Tuning a minibinder against a Haladaptatus universal stress protein

The target is a universal stress protein from Haladaptatus.

Target sequence: MYESVLFPTDGSETATQAREHAFSHAAAYDASFHILSVTDTRFYTTSGEEFERETVKSEQVLNETTAAAPEGITVSAVVRDGNPADEIVSYADKQEIDLIIMATHGRKGVDRFLHGSITETVLRTAEQPVLAVRVQNSSE

Starting binder: MIVIQLKDKDGNVLQEITVPSDFPPVVVVAFLAKDGSKAITEIDLDPEDEEVFYPGDYRIEVRREEEN

The predicted pose of the binder on its target:
Amino acid sequence: MYESVLFPTDGSETATQAREHAFSHAAAYDASFHILSVTDTRFYTTSGEEFERETVKSEQVLNETTAAAPEGITVSAVVRDGNPADEIVSYADKQEIDLIIMATHGRKGVDRFLHGSITETVLRTAEQPVLAVRVQNSSE
Amino acid sequence: MIVIQLKDKDGNVLQEITVPSDFPPVVVVAFLAKDGSKAITEIDLDPEDEEVFYPGDYRIEVRREEEN
């Protein structure tokens, strides 16, 4: 039984398509749904206009994702800044998340996990079970 | 419902993920075993097949169950 599910999202088309499956999962198990958007600061300063602009984008992603949630799902939504994989894992540990559901762009059997990707890092380091959803229609 | 179970070599269920039957056809699943190792595999969630994967000293079994 799942009490809480974490859906990290960067607002990409791939993440948006995976979102519906994450919602369906949480609804099926009556789980609290946690949305995390991370402003990636691995390569940039955490101050100034660029940081503020990227933070606003993260807040927009979080608001749009929350608004898309099915009726009756309990949603907790948070914006963080930092290394996305580290923030995802830290949030999951501190909030005692039962399952992480996230998107992946990797192709079946050939380009597994887009080596070095945020998703690969979460898959390798999270203590919780991780379910990375491959979206087949992202390139249309 | 699709059930994804992490089992040890003796067949004990250590962890489990369940998903609705219409979940996307391909996922990557990762479990953290109690010894700190990761059991990771790519799974084709074909509704007609049961599959078993052997990451390291563990196995990951996928099966379908009725939702009742």

All structures and binding effects here are computed rather than measured, and they may be mistaken.

What does A30P+K38L do to the starting binder?

Prediction: The candidate ranks worse. A30, in the binder's third strand, forms a backbone hydrogen bond with target V130. Proline lacks an amide hydrogen, and that bond disappears. In the fourth strand, leucine still touches target R124 but cannot reproduce K38's hydrogen bonds to the backbone of L123 and A126. Binder V26 also loses its backbone bond to target R134, so either mutation may be unsettling the strand pairing.

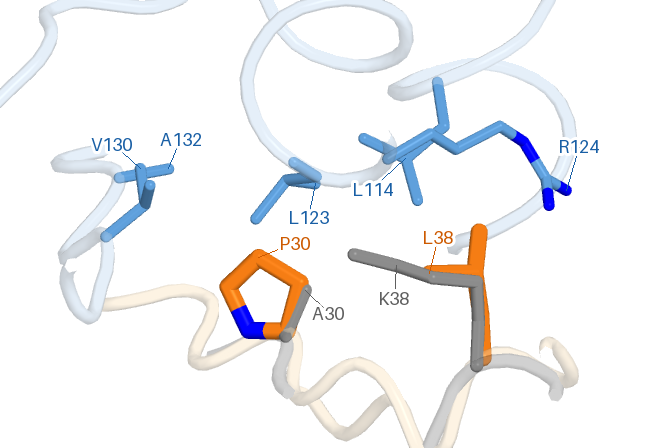
A30P+K38L near target L123, R124 and V130, with the old binder laid onto the new pose; old side chains are gray, new ones orange and target residues blue. Each close-up shows one of several predicted models, with close polar atoms joined by dashes; the text counts only contacts that most of the models share.

How about A30M+I40A?

Prediction: This pair underperforms in silico. Methionine keeps the contact with target L123, but the backbone bond to V130 is lost again. Fourth-strand I40 lies against target F113, L123 and R124, whereas alanine only grazes V110. Crowding at position 30 and lost hydrophobic contact at 40 are both plausible causes.

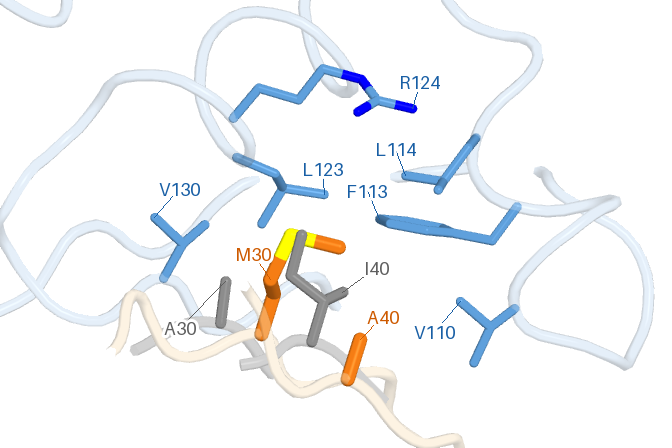
A30M+I40A with target F113, L123, R124 and V130.

What happens with K38R alone?

Prediction: It ranks about level with the parent, the best design so far, and is not kept. Arginine preserves lysine's hydrogen bonds at the end of a target helix, adds a bond to the R124 backbone and touches T125, while binder I40 loses contact with F113. Either positive side chain seems to suit a helix end, where backbone carbonyls are exposed.

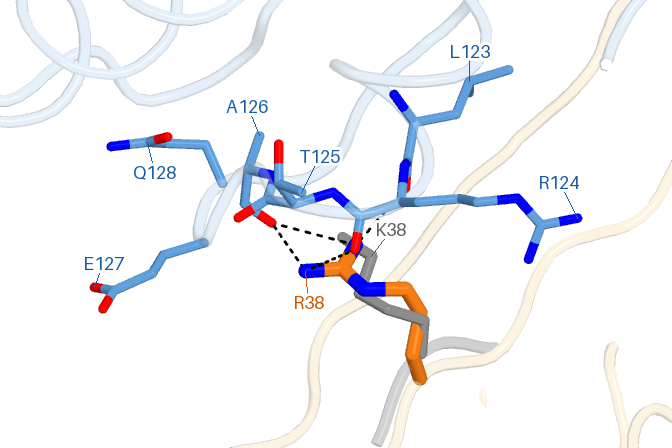
K38R beside target L123, R124, T125 and A126.

Where does F23Y+K38E land?

Prediction: The candidate is expected to be a weaker binder, and its placement on the target is uncertain. In the parent, loop residue F23 nestles among target H21, H25, L131 and V133, where tyrosine's hydroxyl might be hard to accommodate. Glutamate at 38 would face backbone carbonyls with no hydrogen to donate. Either could be responsible.

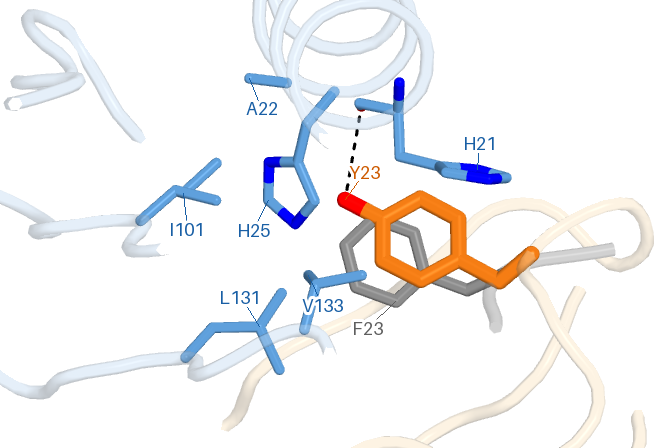
F23Y with target H21, H25, L131 and V133.

Does L32F make a difference?

Prediction: The ranking is essentially unchanged, and the parent stays. This third-strand residue rests against target E127 as either leucine or phenylalanine. The larger ring finds no new partner.

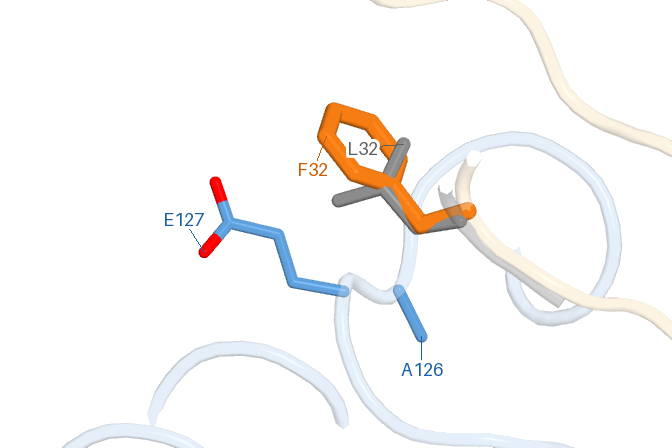
L32F next to target A126 and E127.

What is the effect of E16D+I17T+P20V+V26Y?

Prediction: Together they rank worse. In the binder's second strand, D16 keeps the backbone bond to target Y2, but T17 trades isoleucine's hydrophobic contacts with L99 and P129 for hydrogen bonds and contact with Y2. Loop residue V20 meets target Y29, and third-strand Y26 reaches K108 while keeping its backbone bond to R134. The polar residue at 17 is a reasonable suspect, though it is not tested alone.

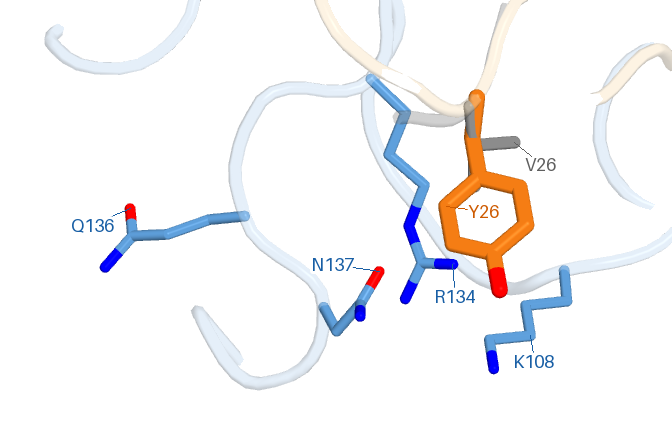
V26Y near target K108 and R134.

And E16I by itself?

Prediction: It performs much like the parent and is set aside. Isoleucine only brushes target Y2, and the backbone bond made by E16 is gone. That bond appears to be dispensable.

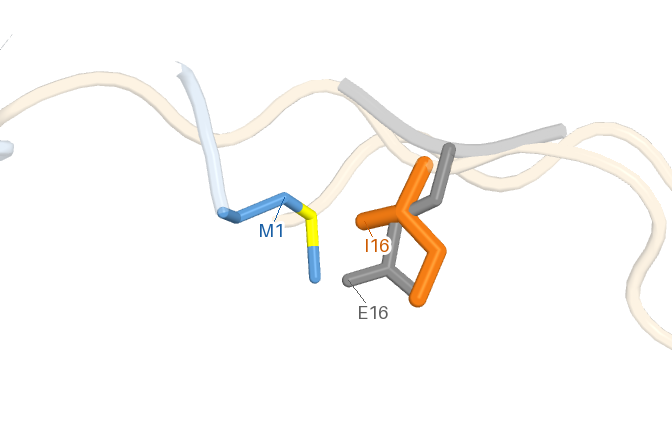
E16I near target M1.

What does T18I do?

Prediction: It ranks better and becomes the parent. Second-strand T18 hydrogen-bonds to target Y29 and, through backbone bonds, to Y2 and H25. Isoleucine gives up the bond to Y29 but still lies against it and retains the backbone bonds. Both residues are beta-branched and suit a strand, so the gain probably comes from placing a more hydrophobic side chain beside the tyrosine ring.

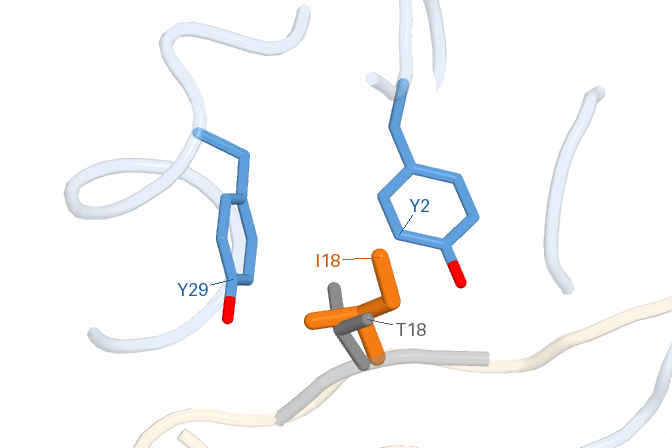
T18I with target Y2 and Y29.

How does Q15L+I17V compare?

Prediction: It ranks far worse, with no reliable bound arrangement. Both positions are in the second strand, where the parent's Q15 skims target P129 and I17 contacts L99, P129 and L131. The mutations remove a polar group and shorten a hydrophobic side chain, but those contacts do not explain so large a drop.

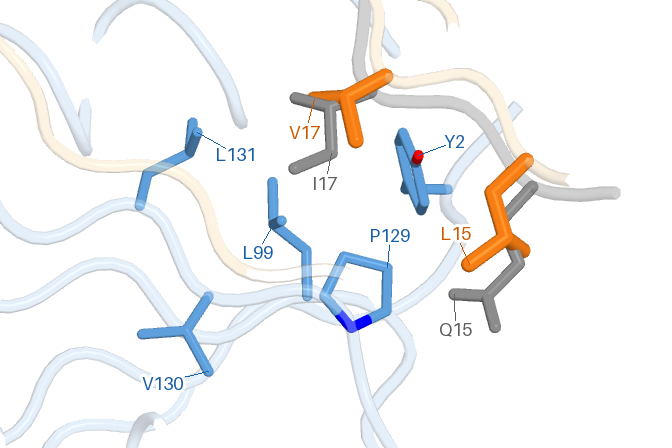
Q15L+I17V around target L99, P129 and L131.

What about Q15R+P24K?

Prediction: This candidate outperforms the parent in silico, and both mutations carry forward. R15 lies along target P129 and hydrogen-bonds to the E127 backbone, engaging a loop that glutamine hardly reaches. In the binder's own loop, K24 drops proline's contacts with target H21 and V133, but neighboring P25 takes them over. Arginine is the more visible contributor, although the loop adjustment may matter too.

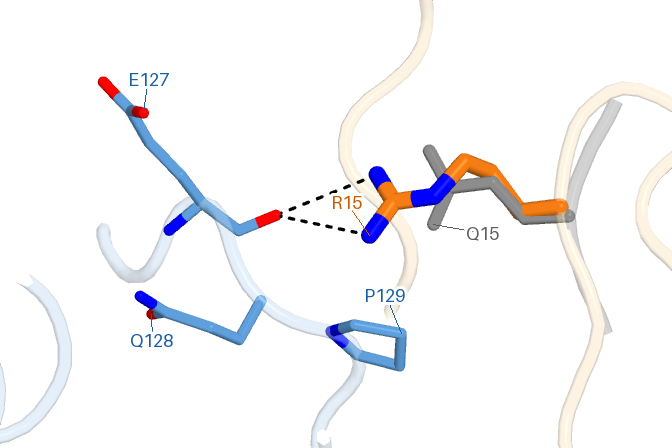
Q15R beside target E127, Q128 and P129.

How does I17V+K24A+K38R+Y54L fare?

Prediction: The combination is expected to be a stronger binder and becomes the parent. V17 contacts target L99, P129 and L131, so valine is tolerated here, whatever happened alongside Q15L. Unlike lysine, A24 settles against target H21 and V133, with a backbone bond to H21, and binder F23 gains contact with I101 and V133. R38 bonds to the backbone of target R124, T125 and A126. Fifth-strand position 54 has no lasting target contact before or after. Since K38R alone was neutral earlier, the closer-fitting loop is an appealing but unproven explanation.

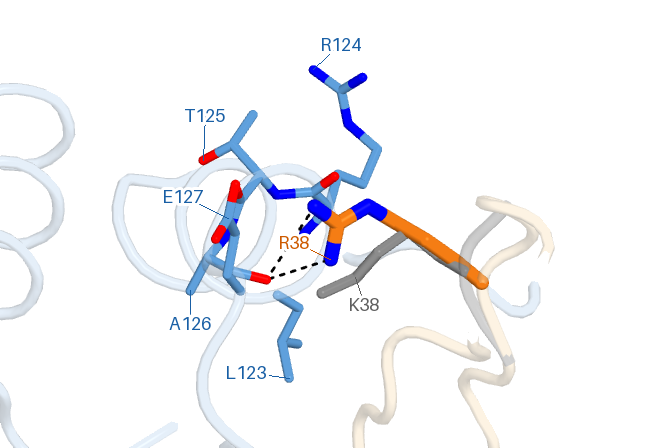
K38R with target R124, T125 and A126.

What follows from F23L?

Prediction: The candidate underperforms by a wide margin. Phenylalanine reaches past target H21 to I101, L131 and V133, while leucine touches only E20 and H21. Binder V17 also loses L99 and P129, and I18 loses its backbone bond to Y2. The aromatic ring seems to anchor the loop and help position the adjoining strand.

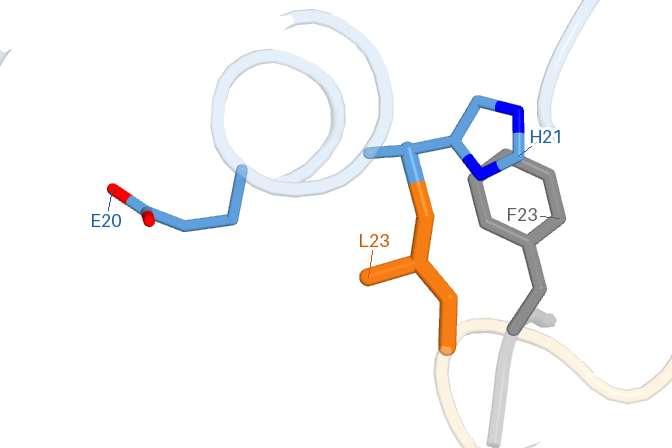
F23L near target E20 and H21, with the old binder laid onto the new pose.

How does the binder respond to V17F+I40G?

Prediction: It is expected to bind far more weakly, and the modelled complex is too uncertain to interpret. A phenylalanine ring may be too bulky for valine's place among target L99, P129 and L131. Glycine removes the side chain that covers target L123 and R124, and it also tends to destabilize strands. The two effects cannot be separated.

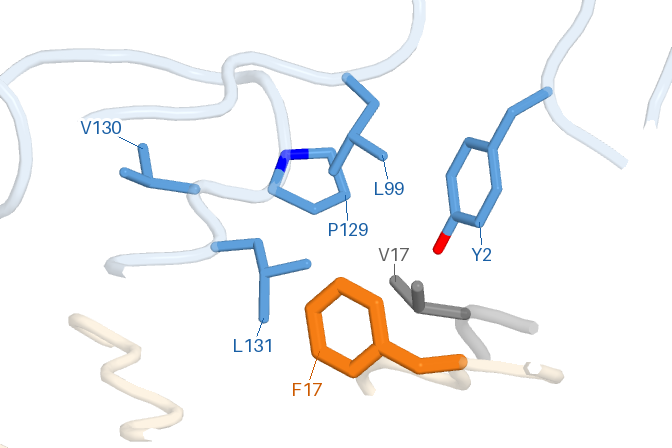
V17F among target L99, P129 and L131.

What does P20F bring?

Prediction: It ranks far below the parent. P20, in the loop after the second strand, sits against target H25 and Y29. Phenylalanine touches H25 and A28 instead, and the strand loses several interactions: R15 with target P129, I18's backbone bond to Y2, and V19's contact with H25. The large ring, or the loss of proline's rigidity, probably shifts the strand.

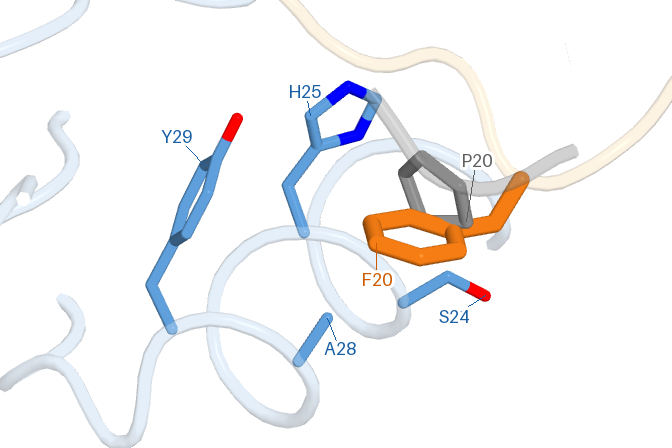
P20F with target H25, A28 and Y29.

What is the outcome of F23E+L32S?

Prediction: The pair ranks far worse and yields no dependable pose. Glutamate would put a charge where F23 meets hydrophobic target residues I101, L131 and V133, and serine shortens the side chain resting on E127. The F23L result makes the missing ring the likelier cause, though L32S may contribute.

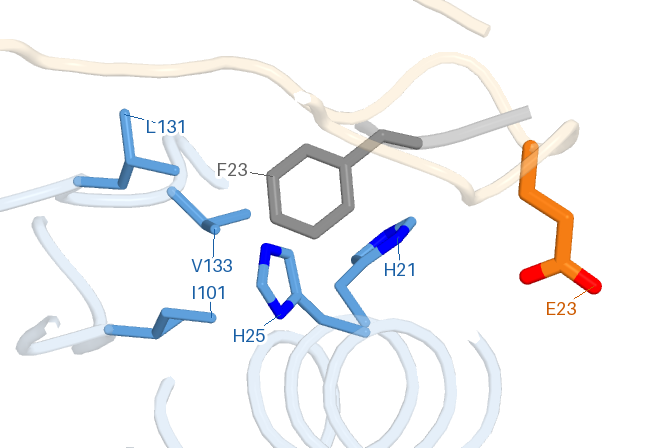
F23E near target H21, I101, L131 and V133, with the variant laid onto the earlier design's pose.

Does P47G+E50K change anything?

Prediction: The candidate ranks better, and both mutations are kept. Neither loop position 47 nor fifth-strand position 50 holds a persistent target contact, before or after, so the contacts do not explain the gain. A more flexible loop or a less negative binder surface might help indirectly.

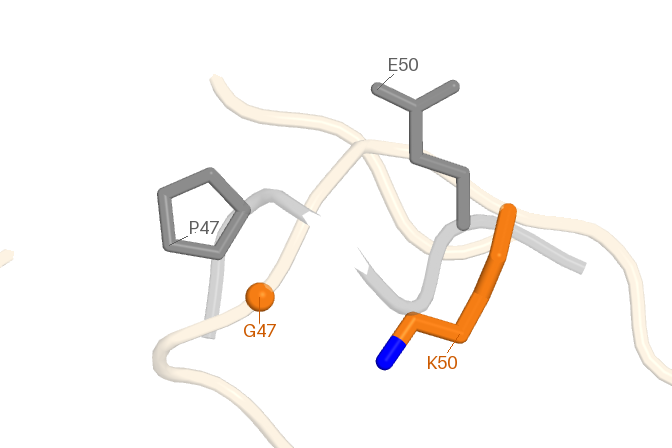
P47G+E50K, with no target residue close enough to be drawn.

How does R15K+E42K perform?

Prediction: It is expected to be a weaker binder. K15 only brushes target E127, giving up arginine's hydrogen bond there and its contact with P129. In the fourth strand, E42 forms a salt bridge with target R134, and lysine replaces that attraction with neighboring positive charges. Binder A24 also loses contact with V133. Repulsion is a plausible cause, but both mutations remove interactions.

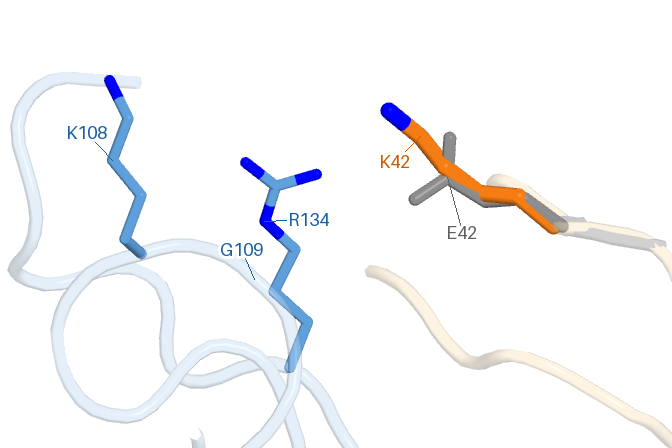
E42K near target K108, G109 and R134.

What about E67R?

Prediction: It roughly ties with the parent, which is retained. E67, in the binder's tail, just grazes target Y29, and arginine finds no consistent partner. Binder R15 loses its hydrogen bond to the E127 backbone without an evident penalty, suggesting that this bond is not essential.

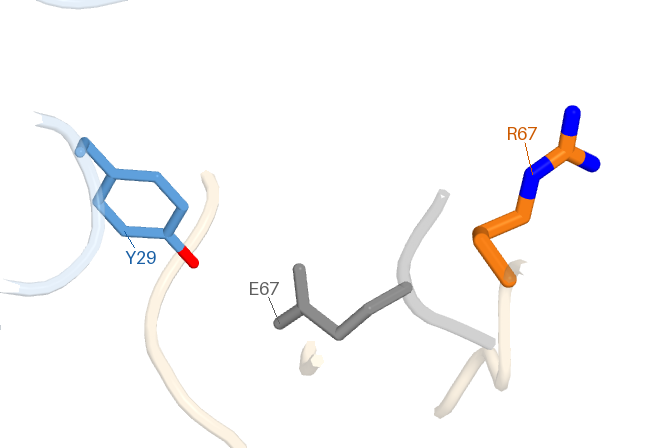
E67R near target Y29.

What does F23L do in the current parent?

Prediction: Again it ranks far worse. Phenylalanine contacts target H21, H25, I101, L131 and V133, and leucine keeps only H21. Binder V17 loses L131, while V19 loses its contact with H25 and its backbone bond to Y29. The similar result in two backgrounds suggests that hydrophobicity is not enough here, and that the ring's size and shape matter.

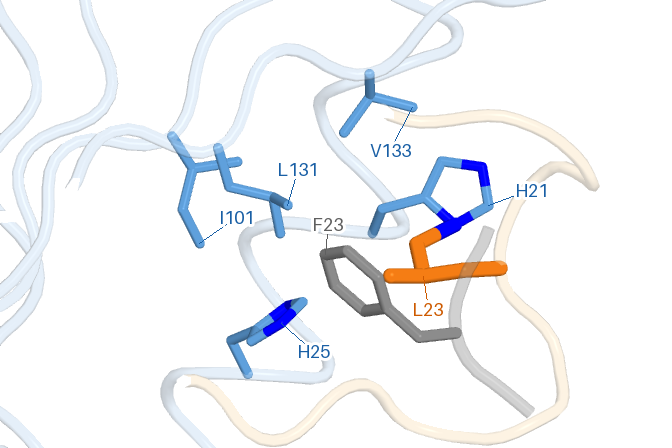
F23L with target H21, H25, I101, L131 and V133.

The best design overall is the one reached with P47G+E50K. Relative to the start it carries Q15R+I17V+T18I+P24A+K38R+P47G+E50K+Y54L. It ranks far better than the starting binder, and its interface is predicted with confidence.

Final binder: MIVIQLKDKDGNVLREVIVPSDFAPVVVVAFLAKDGSRAITEIDLDGEDKEVFLPGDYRIEVRREEEN

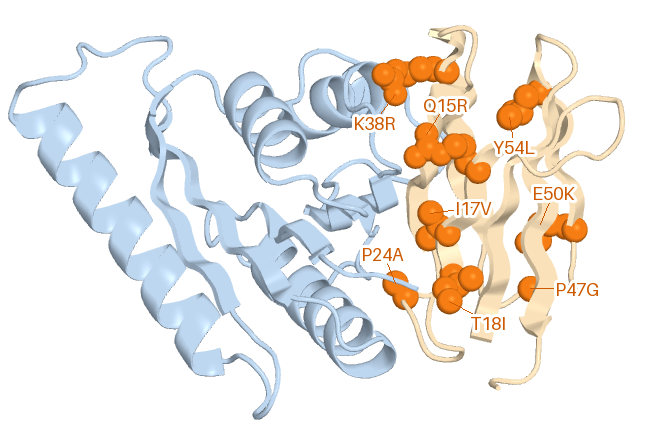
The whole final complex, with the target pale blue, the binder pale orange and the side chains that differ from the start as orange spheres.

For this target, the predictions favor a binder that pairs a strand with the target's own and covers the hydrophobic surface on either side. Binder V26, V28 and A30 make backbone bonds to target R134, A132 and V130. Alanine is the safest choice at 30, since candidates with proline or methionine lose that bond. The clearest side-chain preference is phenylalanine at 23, set between the target's H21 and H25 and its I101, L131 and V133. Every candidate that replaces it ranks worse. Around it, the predictions favor proline at 20, and alanine fits closely at 24.

Along the binder's second strand, the favored residues are a compact hydrophobic one at 17, facing target L99, P129 and L131, and isoleucine at 18, beside Y2 and Y29. Arginine at 15 reaches the target's E127 to P129 loop. In the fourth strand, the better designs have lysine or arginine at 38 for the target's helix-end backbone, isoleucine at 40 over L123 and R124, and glutamate at 42 opposite R134. Positions 16, 32 and 67 tolerate the single swaps tried.

The predictions argue most directly against removing the ring at 23 or adding one at 20. With less certainty, because these mutations come in combinations, they also disfavor a polar or bulky residue at 17, leucine or glutamate at 38, a tiny residue at 40 and a positive charge at 42.